The starting design is an antibody Fv that sits against a bacterial HTH arsR-type domain-containing protein, covering a helix near the target's C-terminus and the strands beside it.

Target sequence: MSPRKCVNLESSESTPVPDRSQDDAELARLAWAIAHPARVRILRLLLAQEACVCGDLVSQLDLAQSTVSQHLKILKESGLVVGEIDGVKTCYGVNPAALRRLRVLIAEF

Starting design: VH: EVQLVESGGGLVQPGGSLRLSCAASGFTSDNYYTNWVRQAPGKGLEWVGEIDKYSNTYTTHYAESVKGRFTISRDDSKNSLYLQMNSLKTEDTAVYYCARIDFISKGGRWSTSEYGPWGQGTTVTVSS VL: DIVMTQTPLSLSVTPGQPASISCKSSQSVLFSASINLLNWVLQKPGQSPQRLIYEASKRSSGVPDRFSGSGSGTDFTLKISRVEAEDVGVYYCMQYYGWFTFGQGTKLEIK

A model of the two together, with the target as the first chain:
């Protein structure tokens, strides 16, 4: 088996890597927010509904309510999910601009 | 009430540079896409690039035909976006429009604004 | 890139008759259960483009109710129930699910 050839980046003969430090940080932040199966499922449930969803997530995830609340906090802090008060309850929905940003940043790979 | 106004077009030689402006007024959304779209004489609409705003951050994206030559920037104090066009080619000759899509949220539900204006356009001619 | 394909590319219609334009995308532009990120844009002769329909089926402010949009996912239709002289121009579909892309345009003319 032949050894693989490596590119020496310090003396590289290839094209310089573009500075994408802001895009890389944004992609990492958004990707981290979805890096759990429960959070992916929460996004899918919210996208399947026309209206915002209140409370139903616990029954569909087989998780404790405190665990679901932690996942929602992570998603909200990333901007992928918005929780807004509608009357006396908080309703959740997916931010289309944030989800699109994640898709397009990944697609540039 | 909402309005986009382009300016800065003109005649320029190949290899030259030009900066277009898009002045925006009447918009209130924190989440939007503003786009530069061009139309060569007798041709259809071609996307050039966008600046999207998500919360308190901005990102830019470009068509392959202009990547590396065109740069979108903003001046929030003037509610304006700019298209810096460098290394211009004759195939960049077109009317340039800006167009905007705003996302609005009501009760956790997102939708697109019922207003989606285009500007009047500004003409760029690249010829020897 | 999401490719948008319009048919027909040219349409000649007698005033008062209906017209229909098809737009197909190479992948779904459905964001949620009912929200398709697809617009219809009209460019009248000598004018800048104007948005007619957003979210596949919603009329923009000031657009007459003879214009209607329908479809979901990858297949979309713009209908004009009774074509008028002021409807002459080029109609484009475009999507904003990914990077904006436009159909080739459909030129509507009056016979």
């Amino acid at each position: 088996m032949s050894p693989r050839k490596c590119v020496n980046l310090e003396s590289s003969e290839s094209t310089p890597v573009p500075d994408r430090s802001q895009d890389d940080a944004e992609l990492a932040r958004l990707a981290w927010a979805i890096a759990h199966p429960a959070r992916v499922r929460i996004l899918r449930l919210l996208l399947a509904q026309e209206a915002c969803v209140c409370g139903d997530l616990v029954s569909q995830l087989d998780l404790a309510q405190s665990t679901v609340s932690q996942h929602l906090k992570i998603l909200k802090e990333s901007g992928l999910v918005v929780g807004e008060i509608d009357g006396v309850k908080t309703c959740y929905g997916v931010n289309p601009a944030a989800l699109r940003r994640l898709r397009v940043l990944i697609a540039e790979f | 009430e909402v309005q986009l106004v382009e300016s800065g077009g003109g005649l320029v030689q190949p290899g030259g540079s030009l900066r277009l402006s898009c002045a925006a007024s009447g918009f209130t959304s924190d989440n939007y896409y503003t786009n530069w779209v061009r139309q060569a004489p007798g041709k259809g609409l071609e996307w050039v690039g966008e600046i999207d705003k998500y919360s308190n951050t901005y990102t830019t994206h470009y068509a392959e035909s202009v990547k590396g030559r065109f740069t979108i920037s903003r001046d929030d104090s003037k509610n304006s976006l700019y298209l810096q066009m460098n290394s211009l080619k004759t195939e960049d000759t077109a009317v340039y429009y800006c167009a905007r899509i705003d996302f609005i949220s009501k009760g956790g539900r997102w939708s697109t604004s019922e207003y989606g204006p285009w500007g009047q356009g500004t003409t760029v001619t690249v010829s020897s | 890139d999401i490719v948008m394909t319009q048919t027909p590319l040219s349409l000649s219609v007698t005033p008062g008759q209906p017209a229909s334009i098809s737009c197909k995308s190479s992948q779904s532009v459905l964001f949620s259960a009912s929200i398709n990120l697809l617009n219809w844009v009209l460019q009248k002769p000598g004018q800048s483009p104007q948005r007619l329909i957003y979210e596949a089926s919603k009329r923009s402010s000031g657009v007459p109710d003879r214009f209607s949009g329908s479809g979901s996912g990858t297949d979309f239709t713009l209908k004009i129930s009774r074509v008028e002289a002021e409807d002459v121009g080029v109609y484009y579909c475009m999507q904003y699910y990914g990077w904006f892309t436009f159909g080739q345009g459909t030129k509507l003319e009056i016979k």

Numbering is sequential along each chain; binder residues are marked VH or VL, and all others are the target's. VH Glu50 and VH Asp52 form salt bridges with Arg100, the latter also with Arg101, while VH Trp110 and VL Phe31 rest against Val94 and Pro96. All structures and binding outcomes here are computed, not measured.

## VL position 31

What does serine in place of VL Phe31 do?

Result: It is predicted to destabilize the complex severely. The phenylalanine lies against Leu47, Val94, Pro96 and Leu99, a nonpolar patch that a small polar serine probably cannot cover. The mutant cannot be placed reliably, so its contacts are unknown.

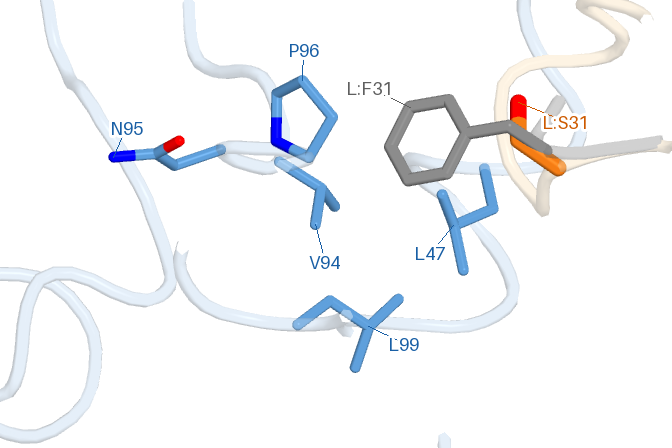
Serine (orange) in place of VL Phe31 (gray), overlaid on the parent's pose, with target Leu47, Val94, Pro96 and Leu99 in blue. These views use one predicted model apiece and draw its polar contacts as dashes; only those that persist from model to model count as bonds in the text.

## VL position 97

How does asparagine in place of VL Tyr97 fare?

Result: It is predicted to be tolerated, with no gain, so the parent stays. The backbone hydrogen bond to Arg103 survives, and a side-chain hydrogen bond replaces the ring's packing there, perhaps an even trade.

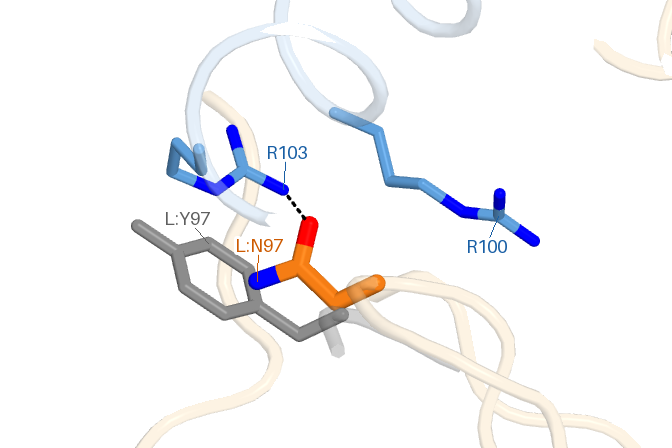
Asparagine in place of VL Tyr97, beside target Arg100 and Arg103.

## VL position 99

What about leucine in place of VL Trp99?

Result: This mutant outperforms in silico and becomes the parent. Tryptophan touches Val104 and Glu108; leucine keeps only the nonpolar Val104. VH His61 now reaches that valine too, and VH Thr57 adds a backbone hydrogen bond to Arg101, suggesting a closer fit.

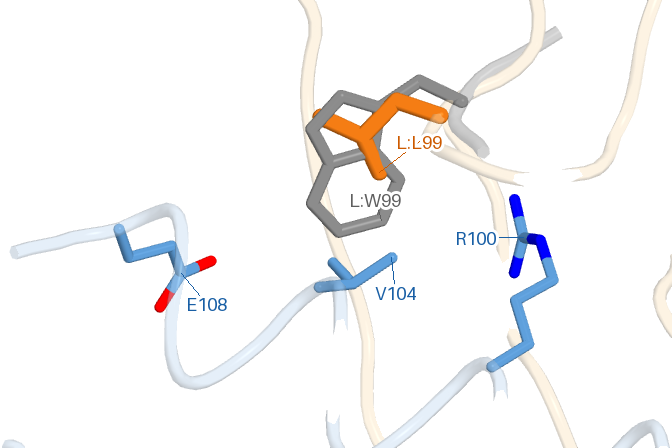
Leucine in place of VL Trp99, near target Val104 and Glu108.

## VH position 57

What follows from glutamate in place of VH Thr57?

Result: It is expected to reduce affinity. Threonine hydrogen-bonds to Arg101 through both backbone and side chain. Glutamate keeps only the backbone bond and, despite its complementary charge, forms no salt bridge.

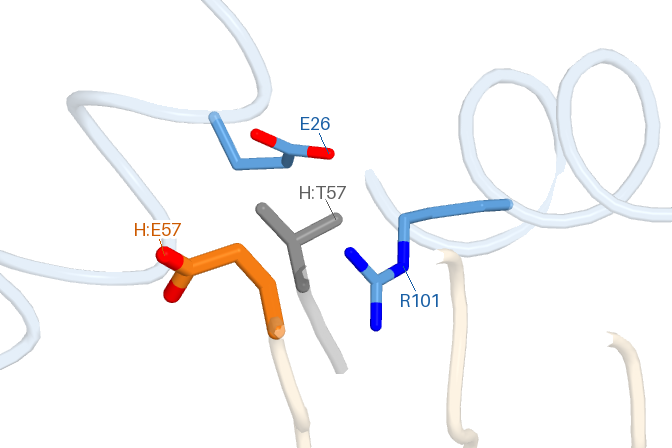
Glutamate in place of VH Thr57, with target Glu26 and Arg101.

## VL position 97 again

How does aspartate in place of VL Tyr97 compare?

Result: It is predicted to be very damaging. Aspartate trades packing on Arg103 for a salt bridge, and its backbone bond moves to Arg100. Meanwhile, Arg101 loses its salt bridge with VH Asp52 and its bond to the VH Thr57 backbone, which may outweigh the new pairing.

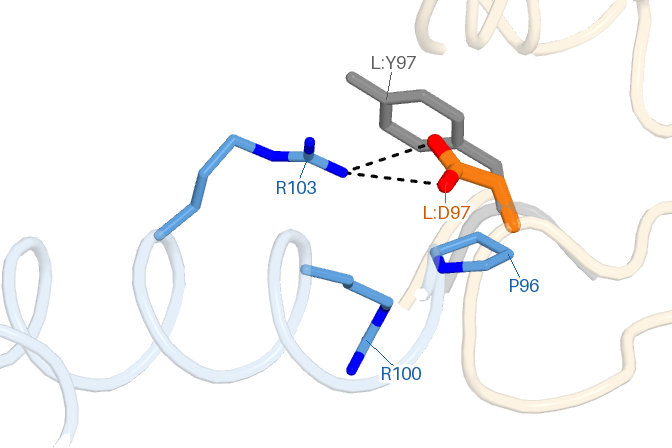
Aspartate in place of VL Tyr97, near target Arg100 and Arg103, with the parent overlaid on the new pose.

## VH position 107 and VL position 96

What happens with tyrosine in place of VH Gly107 and glutamine in place of VL Tyr96?

Result: The pair underperforms in silico. The new tyrosine loses glycine's backbone bond to Glu84, while the glutamine retains the backbone bond to Arg100. The binder shifts, and VH Thr57 and VH Thr59 lose contact with Arg101. Neither mutation can be blamed alone.

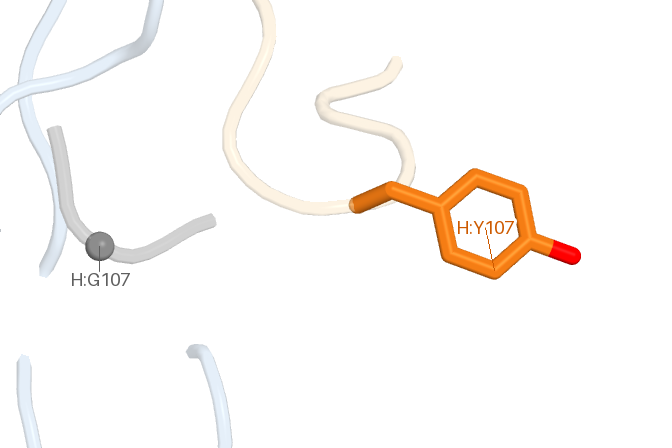
Tyrosine in place of VH Gly107, with the parent overlaid on the new pose and no target residue close enough to show.

## VL position 34

Does glycine in place of VL Ser34 matter?

Result: It is predicted to be harmless but no better, and is not kept. In the current parent this serine has no lasting contact with the target, and glycine makes none either.

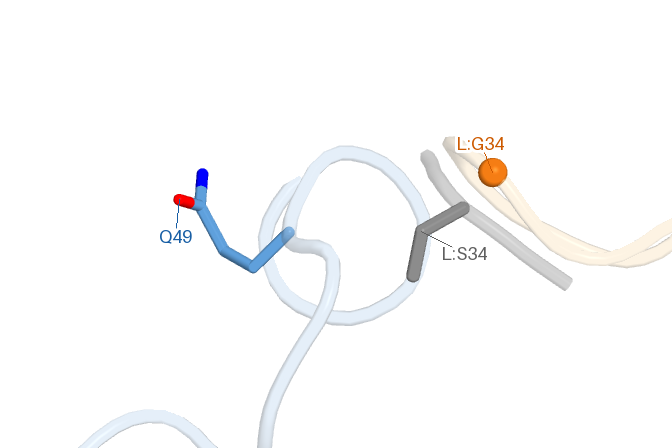
Glycine in place of VL Ser34, near target Gln49.

## VH position 105

What does phenylalanine in place of VH Ser105 do?

Result: It is predicted to stabilize the complex and is carried forward. Serine's hydrogen bond to Glu84 gives way to a ring lying across Val82, Glu84 and Gly93. Covering this strand surface is probably worth more than the polar bond. Elsewhere, Arg100 gains bonds to VH Tyr33 and VH Asp52 but loses one to VL Tyr96.

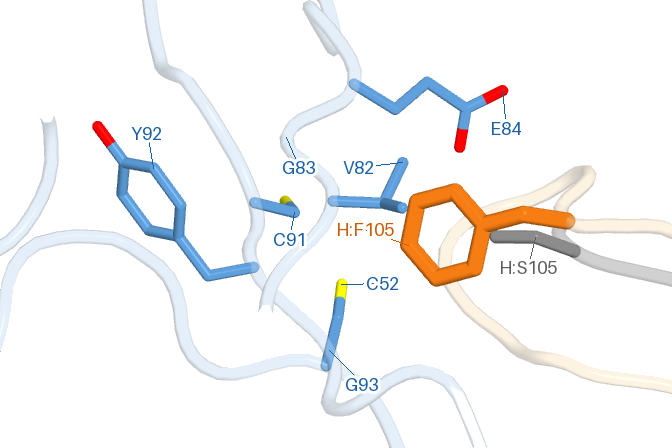
Phenylalanine in place of VH Ser105, with target Val82, Glu84 and Gly93.

## VH position 57 again

How does tyrosine in place of VH Thr57 fare?

Result: Affinity is expected to be sharply reduced. Both hydrogen bonds to Arg101 disappear, and the ring only grazes Gln22. Together with the glutamate mutant, this suggests that longer side chains fit poorly here.

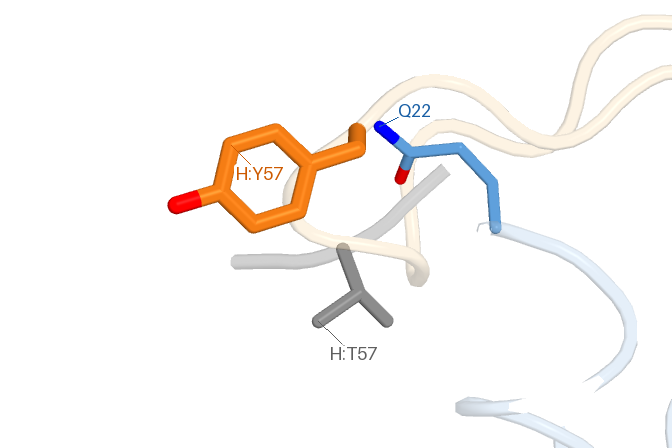
Tyrosine in place of VH Thr57, near target Gln22, with the parent overlaid on the new pose.

## VL position 99 again

What about lysine in place of VL Leu99?

Result: The mutation is predicted to be harmful. Lysine still touches Val104, but bonds around Arg101 rearrange, and VH Asp52 loses its salt bridge there. A positive charge may be unwelcome on this arginine-rich helix.

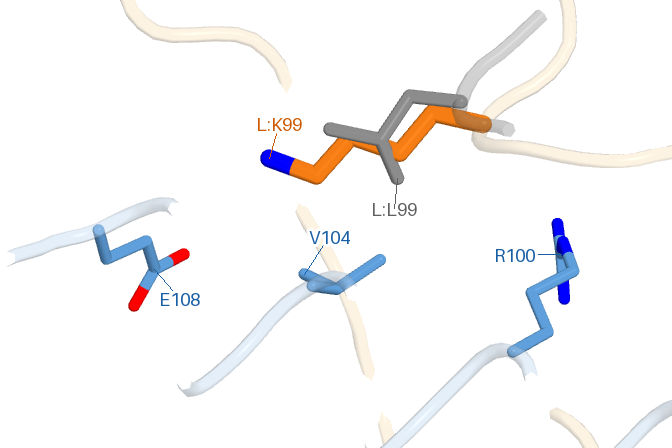
Lysine in place of VL Leu99, with target Arg100, Val104 and Glu108.

## VH position 50 and VL position 33

What comes of aspartate in place of VH Glu50 together with leucine in place of VL Ala33?

Result: The pair is predicted to be advantageous, and both mutations enter the parent. The shorter acid keeps the salt bridge to Arg100. Leucine settles against Ala48, where alanine only brushes the stretch from Leu47 to Glu50. VH Thr57 gains a hydrogen bond to Arg29, though some bonds to Arg101 are lost. The two contributions cannot be separated.

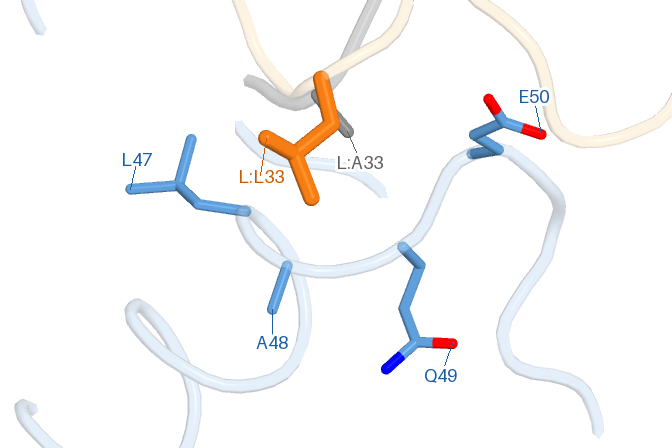
Leucine in place of VL Ala33, beside target Leu47, Ala48, Gln49 and Glu50.

## VL position 34 again

What does arginine in place of VL Ser34 do?

Result: Affinity is expected to stay about level, and the parent stands. Serine only skims the target's Glu50, and arginine finds no steady partner despite that nearby acid.

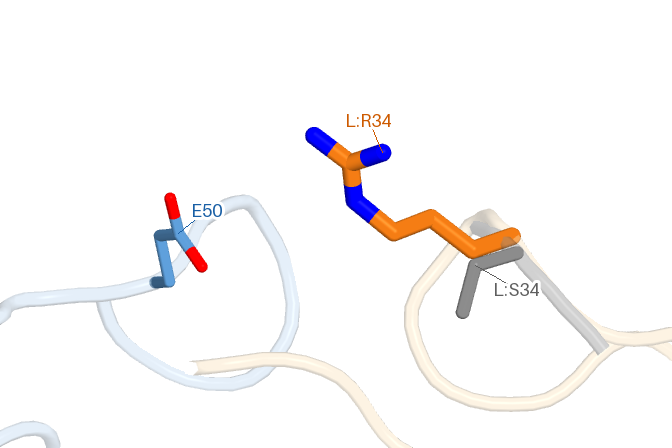
Arginine in place of VL Ser34, near target Glu50.

## VH position 54

Does glutamine in place of VH Tyr54 matter?

Result: The mutant underperforms by a wide margin in silico. Tyrosine hydrogen-bonds to Glu26 and Arg29 while nestling against Gly79, Ala97, Ala98 and Arg101. Glutamine manages just a faint contact with Ala97, so the site appears to need the broad ring with its polar tip.

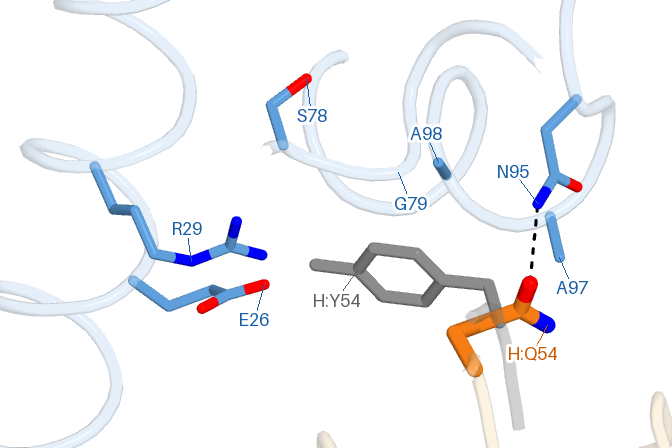
Glutamine in place of VH Tyr54, among target Glu26, Arg29, Gly79, Ala97 and Ala98.

## VH position 108

How does asparagine in place of VH Gly108 compare?

Result: It is predicted to destabilize the complex. Glycine's backbone bonds to Cys52 and Glu84 are exchanged for packing against Cys91. Those bonds may depend on a loop shape that glycine adopts more easily.

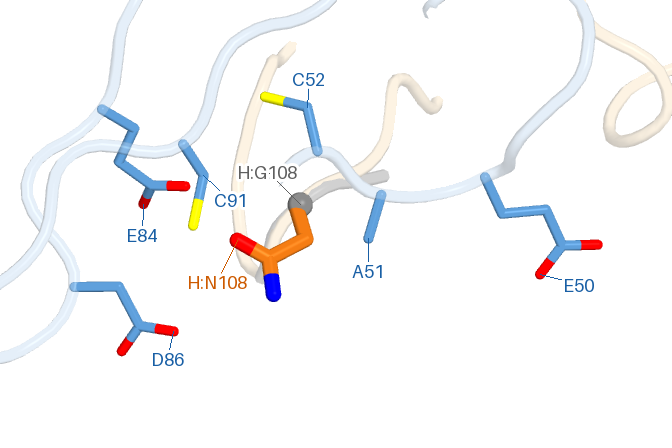
Asparagine in place of VH Gly108, with target Cys52, Glu84 and Cys91.

## VH position 107 again

What happens with histidine in place of VH Gly107?

Result: It is predicted to be tolerated, matching the parent without replacing it. Histidine preserves the backbone bond to Glu84 and adds a hydrogen bond to Asp86. The contacts do not explain why this brings no gain.

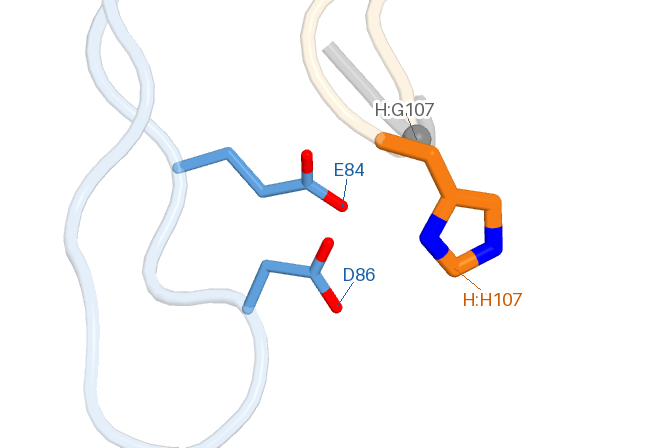
Histidine in place of VH Gly107, beside target Glu84 and Asp86.

## VL position 100

What follows from glutamine in place of VL Phe100?

Result: The mutant performs about like the parent in silico and is not kept. Either residue makes only glancing contact with Arg100, so little seems at stake.

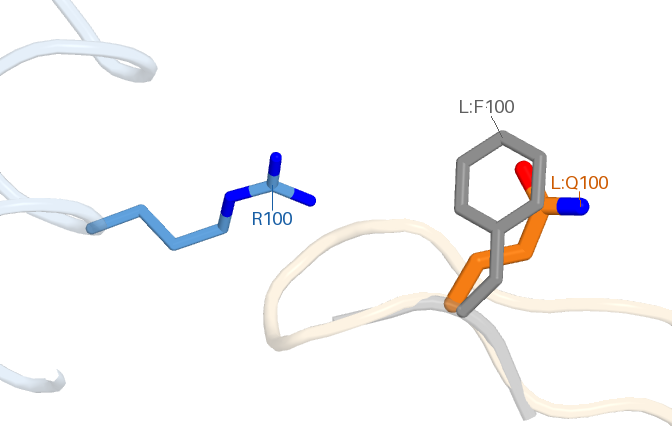
Glutamine in place of VL Phe100, near target Arg100.

## The best design

Which design comes out ahead?

It carries VH Asp50, VH Phe105, VL Leu33 and VL Leu99, and far outperforms the starting design in silico, with a confidently modelled interface.

Its sequence: VH: EVQLVESGGGLVQPGGSLRLSCAASGFTSDNYYTNWVRQAPGKGLEWVGDIDKYSNTYTTHYAESVKGRFTISRDDSKNSLYLQMNSLKTEDTAVYYCARIDFIFKGGRWSTSEYGPWGQGTTVTVSS VL: DIVMTQTPLSLSVTPGQPASISCKSSQSVLFSLSINLLNWVLQKPGQSPQRLIYEASKRSSGVPDRFSGSGSGTDFTLKISRVEAEDVGVYYCMQYYGLFTFGQGTKLEIK

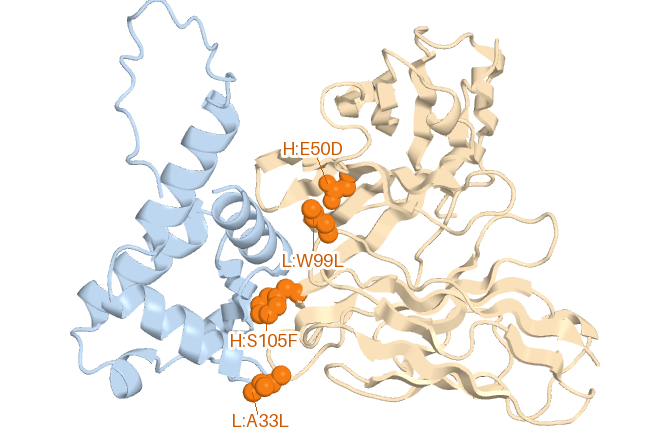
The whole final complex, with the target pale blue, the binder pale orange and the mutated side chains as orange spheres.

What does this target want from a binder?

The predictions favor aromatic rings at three sites: VL Phe31 on the nonpolar patch around Pro96, VH Phe105 across the strands, and VH Tyr54 beside Ala97 and Ala98. They also favor leucine at VL 99 against Val104, a small hydrogen-bonding residue at VH 57 and glycine at VH 108. Aspartate at VH 50, facing Arg100, and leucine at VL 33 are supported only as a pair. VH Asp52 and VH Trp110 remain in the modelled interface, though neither is varied.

VL 34, VL 100 and, for histidine at least, VH 107 accept change without predicted benefit. The predictions argue against swapping the rings at VL 31 and VH 54 for polar side chains, lengthening VH 57, or adding charges such as aspartate at VL 97 and lysine at VL 99, even where a new salt bridge forms.